Designing a minibinder for an EfeO-type cupredoxin-like protein

The target is an EfeO-type cupredoxin-like domain-containing protein from Candidatus Paracaedibacteraceae.

Target sequence: MMKLKLHYLILGILISTNSVLASTIHVTNHNKKPINIKIVAKEDKNAVTKMEIPAQQESTFTVDSEHLNGKSIYSIKGDTNPFTMGGKCEDLNVEKNYNVTFKNDKVGTSCVAELIK

Starting binder sequence: DEEIYTEEELRNLFLDYLENLRENNPEFTDELEQRLEEKYDELAKNMEIATESQARKMREEFMKVIREYAAEQQQ

All structures and effects on binding described here are computed predictions, not measurements.

1. What do A55→G and R59→L do to the starting binder, our first reference? Predicted affinity falls sharply. In the reference, A55 rests against the target's P82 and F83, while R59 lies against F83 and M85 and hydrogen-bonds to the T84 backbone. Glycine has no methyl group and leucine's side chain cannot make that bond. Either loss could matter, but the edited binder cannot be reliably placed.

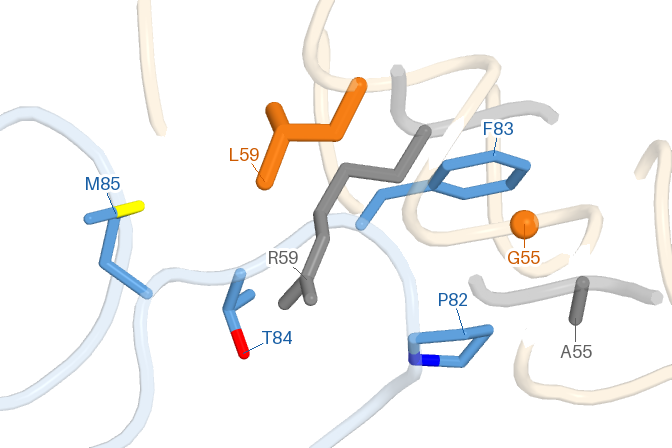
R59→L and A55→G near target P82, F83, T84 and M85, with old side chains gray, new ones orange and target residues blue. Here and below, any dashes link polar atoms that lie close in one sampled model; some don't hold up in repeat predictions, and the text doesn't count them.

2. How does the binder fare with E23→R and N25→Q? The modelled interaction gets much weaker, and the binding position becomes uncertain. Arginine puts a positive charge where E23 paired with the target's K32. The longer glutamine may also disturb N25's hydrogen bond to the backbone of target K106.

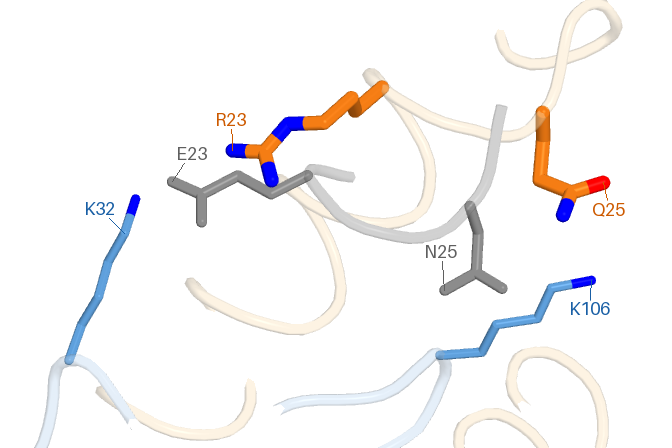
N25→Q and E23→R, laid onto the earlier design's pose, near target K32 and K106.

3. What about N24→A with R56→Y? Predicted affinity is about unchanged, so the reference stays. Position 24 trades a hydrogen bond to target N104 for contact with K106, and position 56 trades a salt bridge to target D79 for contact with P82. Binder N20 also loses its bond to N104, but new polar links form to the target's K38, K50 and N81, perhaps compensating.

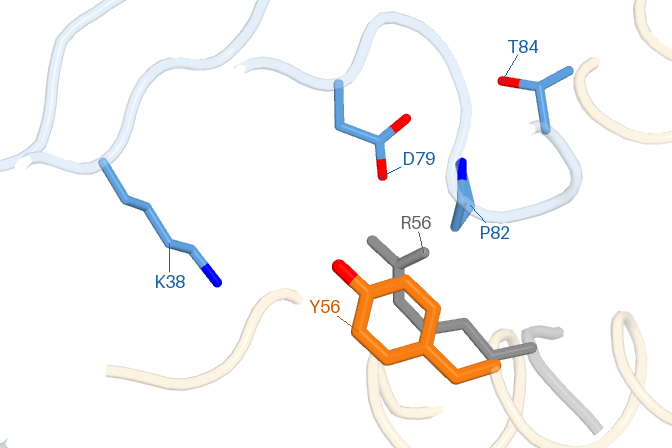
R56→Y near target K38, D79, P82 and T84.

4. What follows from N24→K and F62→Q? The pair is expected to hurt badly. Lysine replaces the hydrogen-bond partner of target N104 and brings positive charge near the target's lysines. Glutamine removes an aromatic ring that touched target F83. With no dependable model of the complex, both explanations remain tentative.

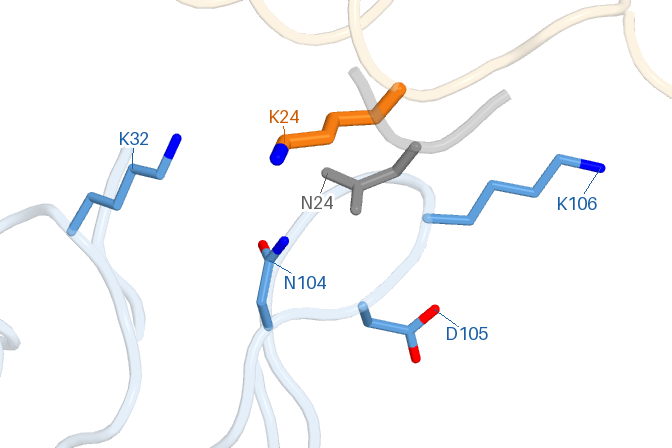
N24→K near target K32, N104, D105 and K106.

5. Does combining D16→W with R59→D change anything? Yes, predicted affinity falls steeply, and no trustworthy placement emerges. Tryptophan cannot keep D16's salt bridge to target K33. Aspartate is short and negative, probably a poor substitute for the long arginine that reached target F83, T84 and M85.

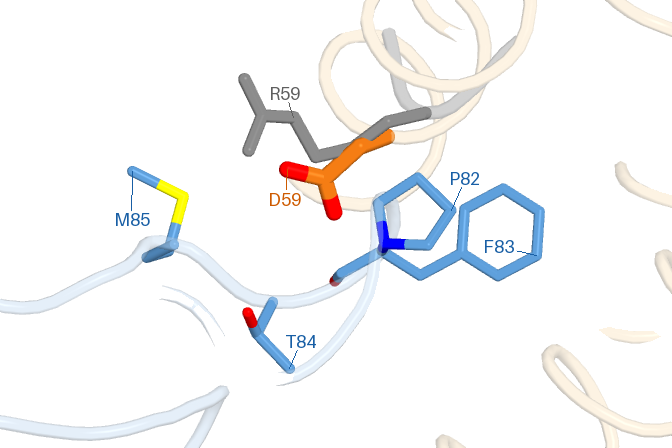
R59→D near target P82, F83, T84 and M85.

6. What happens with L13→I and Y17→R? The modelled interaction gets far weaker. L13 nestled against the target's N81, P82 and F83, and Y17 against F83 and T84. Isoleucine branches closer to the backbone, while arginine brings charge to a largely nonpolar patch. Either might spoil the fit, though the new arrangement is too uncertain to tell.

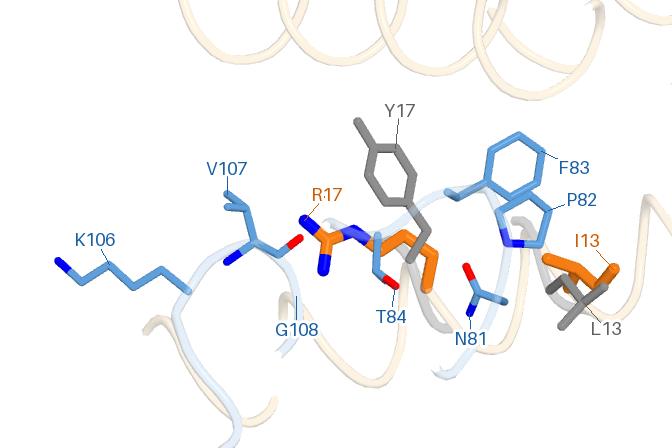
L13→I and Y17→R near target N81, P82, F83 and T84.

7. How do Y17→F and D30→P compare with the reference? Predicted affinity rises, and this design becomes the reference. F17 keeps a ring against target F83 but no longer touches T84, and dropping the hydroxyl may suit this nonpolar spot. Position 30, in the second helix, has no lasting target contact before or after. The contacts do not show which edit helps.

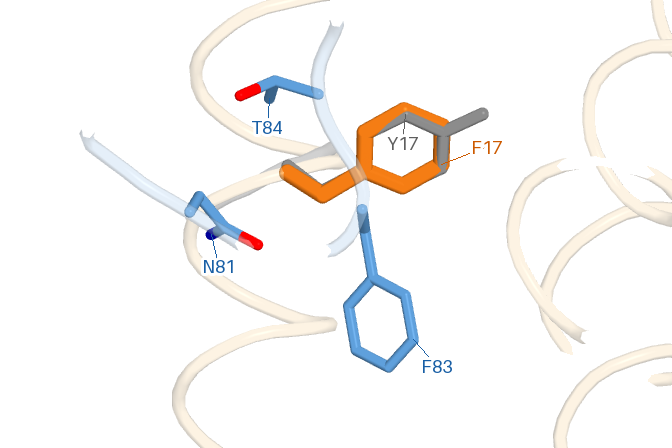
Y17→F near target N81, F83 and T84.

8. What comes of adding N20→F and E68→D? The modelled interaction gets stronger, and both edits join the reference. Where N20 hydrogen-bonded to target N104, the phenyl ring spreads across T84, K106, V107 and G108. Binder F17 also regains contact with target T84. Broader packing is the likely gain, since position 68 makes no persistent target contact, but the edits are not tested separately.

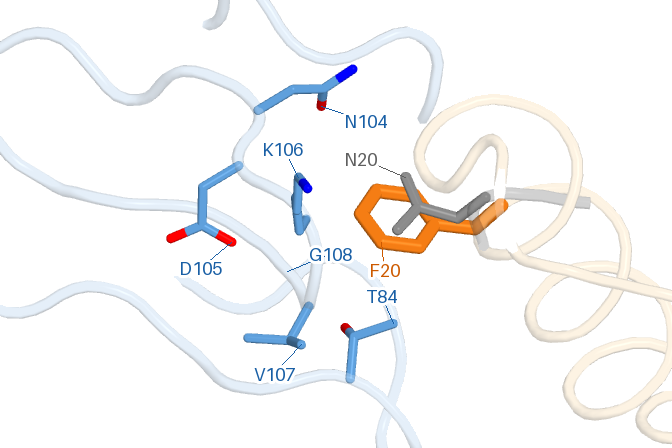
N20→F near target T84, N104, K106, V107 and G108.

9. And if the edits are F20→W and E52→L? They are expected to hurt, and neither is kept here. The larger ring reaches target N31 and N104 and hydrogen-bonds to the D105 backbone, but leaves K106 and V107. L52 gives up a salt bridge to target K38 and only grazes P82. The new hydrogen bond apparently does not repay these losses.

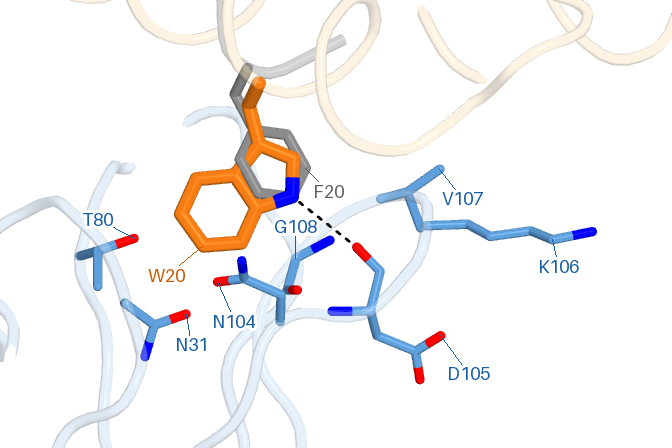
F20→W near target N31, N104, D105, K106, V107 and G108.

10. Where do F17→N and R59→T lead? Predicted affinity drops a long way. Both smaller residues still touch target F83, but N17 loses T84, and T59 loses M85 and hydrogen-bonds to the backbone of P82 instead of T84. Binder E23's salt bridge to target K32 also goes. Small polar side chains probably cover the F83 loop too thinly.

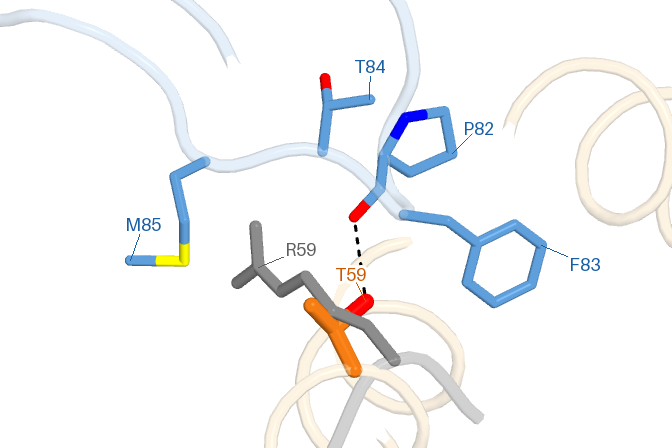
R59→T near target P82, F83, T84 and M85.

11. What does E52→L do when paired with E27→D? Predicted affinity goes up, making this the new reference. E27, in a loop, only brushed target K106, whereas the shorter aspartate forms a salt bridge with it. Binder P26 now meets K106 too, while F20 leaves K106 and joins N24 against target N104. L52 again gives up the K38 bridge, which suggests that D27 drives the gain and that tryptophan was the trouble in design 9, though neither is isolated.

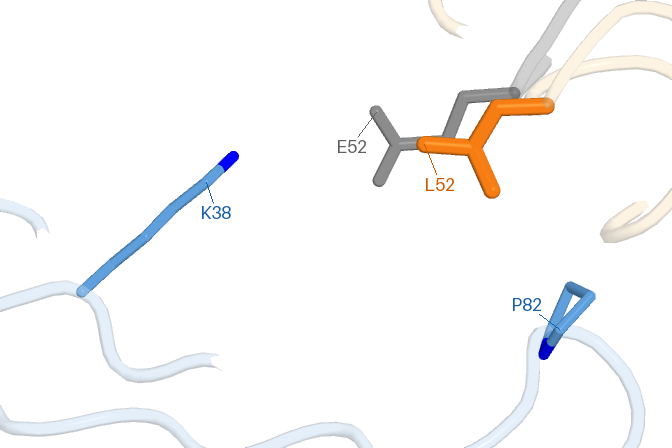
E52→L near target K38 and P82.

12. What is the effect of L13→S with F20→E? The modelled interaction weakens greatly. S13 keeps the backbone hydrogen bond to target N81 and still touches P82 and F83, though with less nonpolar surface. E20 replaces the ring's broad packing with a hydrogen bond to the target's G108 backbone, and binder D27 loses its bridge to K106. Lost hydrophobic coverage is a plausible cause.

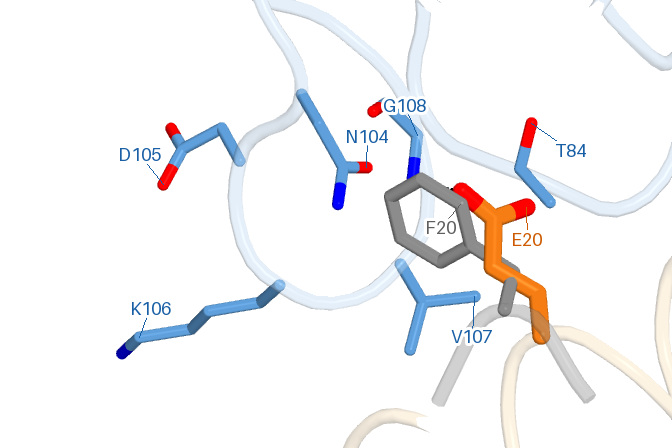
F20→E near target T84, N104, K106, V107 and G108.

13. How about L21→V together with N24→S? Predicted affinity falls. V21 no longer stays against target V107, and S24 loses the hydrogen bond to N104, only skimming K106. Neighbouring binder N25 also lets go of K106. The shorter side chains seem to loosen the hold on this target loop.

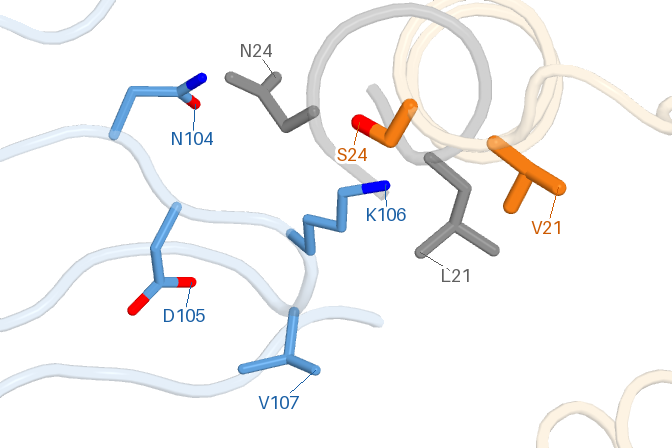
N24→S and L21→V near target N104, D105, K106 and V107.

14. What do L13→M and N25→D bring? They are expected to hurt a great deal. M13 keeps leucine's contacts with target N81, P82 and F83, while D25 swaps a hydrogen bond to the target's K106 backbone for a salt bridge with that lysine. The backbone bond may be worth more, or methionine may fit less snugly; the contacts do not explain so large a drop.

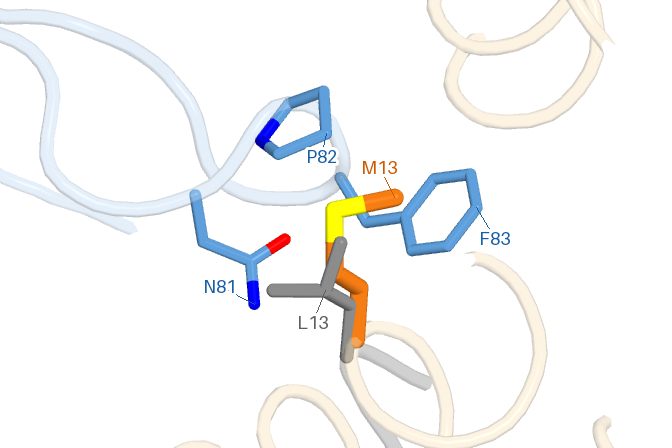
L13→M near target N81, P82 and F83.

15. What happens under L13→Q and F17→W? Predicted affinity falls markedly. Q13 adds a hydrogen bond to target N81, and W17 adds one to the F83 backbone, both keeping their old contacts. Further along the helix, however, F20 and N24 stop packing against target N104, and E23 loses its bridge to K32. The polar amide or bulkier ring may shift the helix.

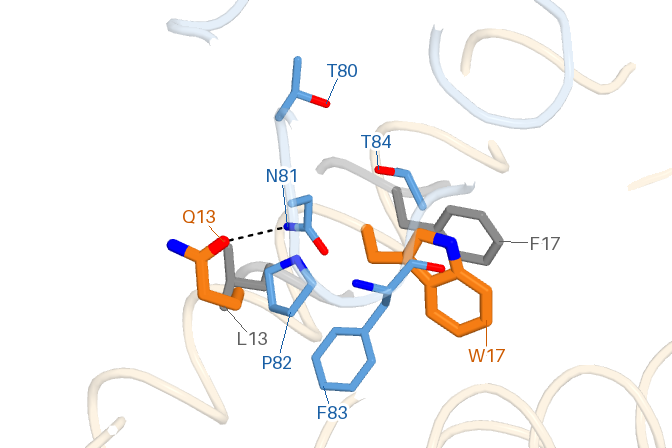
L13→Q and F17→W near target N81, P82, F83 and T84.

16. How does the binder respond to L21→K and R59→Q? The modelled interaction gets weaker, so the reference stands. K21 loses leucine's contact with target V107. Q59 keeps both the contact with target F83 and the hydrogen bond to the T84 backbone, but no longer reaches M85. Giving up these hydrophobic contacts probably contributes.

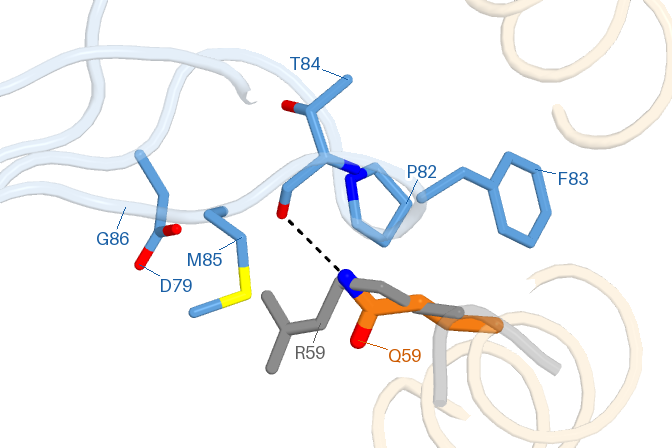
R59→Q near target F83, T84 and M85.

The best design overall is design 11, which carries Y17→F, N20→F, E27→D, D30→P, E52→L and E68→D. Its predicted affinity is far above the starting binder's, and its interface is modelled with confidence.

Final binder sequence: DEEIYTEEELRNLFLDFLEFLRENNPDFTPELEQRLEEKYDELAKNMEIATLSQARKMREEFMKVIRDYAAEQQQ

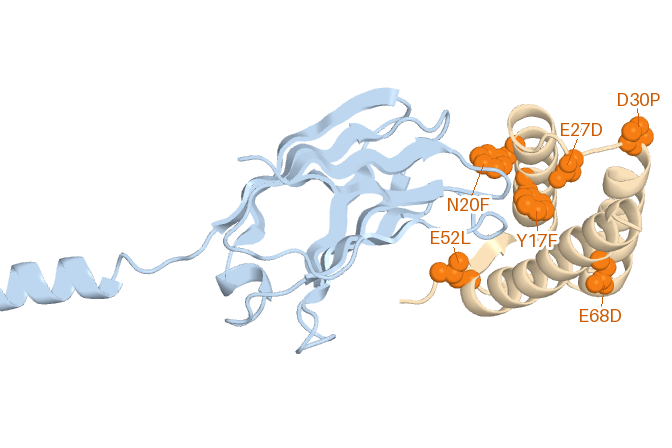
The final complex, with the target pale blue, the binder pale orange and side chains that differ from the start as orange spheres.

What does this target want from a binder? The predictions favor a hydrophobic cradle for the target's F83, formed by L10, L13, F14 and F17 on the binder's first helix and A55, M58, R59 and F62 on its third. Leucine is the preferred residue at 13, and arginine at 59, where it reaches both target M85 and the T84 backbone. Every design altering either fares worse, although always alongside another edit.

At the target's N104–G108 loop, the predictions favor phenylalanine at binder position 20, leucine at 21 against V107, asparagine at 25 for the K106 backbone and aspartate at 27 for its charge. Acidic residues at 16 and 23 complement target K33 and K32, while positions 24, 52 and 56 appear to tolerate some change.

The predictions argue against polar or charged replacements at 13, 17, 20, 21 and 62, and against tryptophan in place of either F17 or F20. Extra hydrogen bonds are not expected to help when they come at the cost of close packing.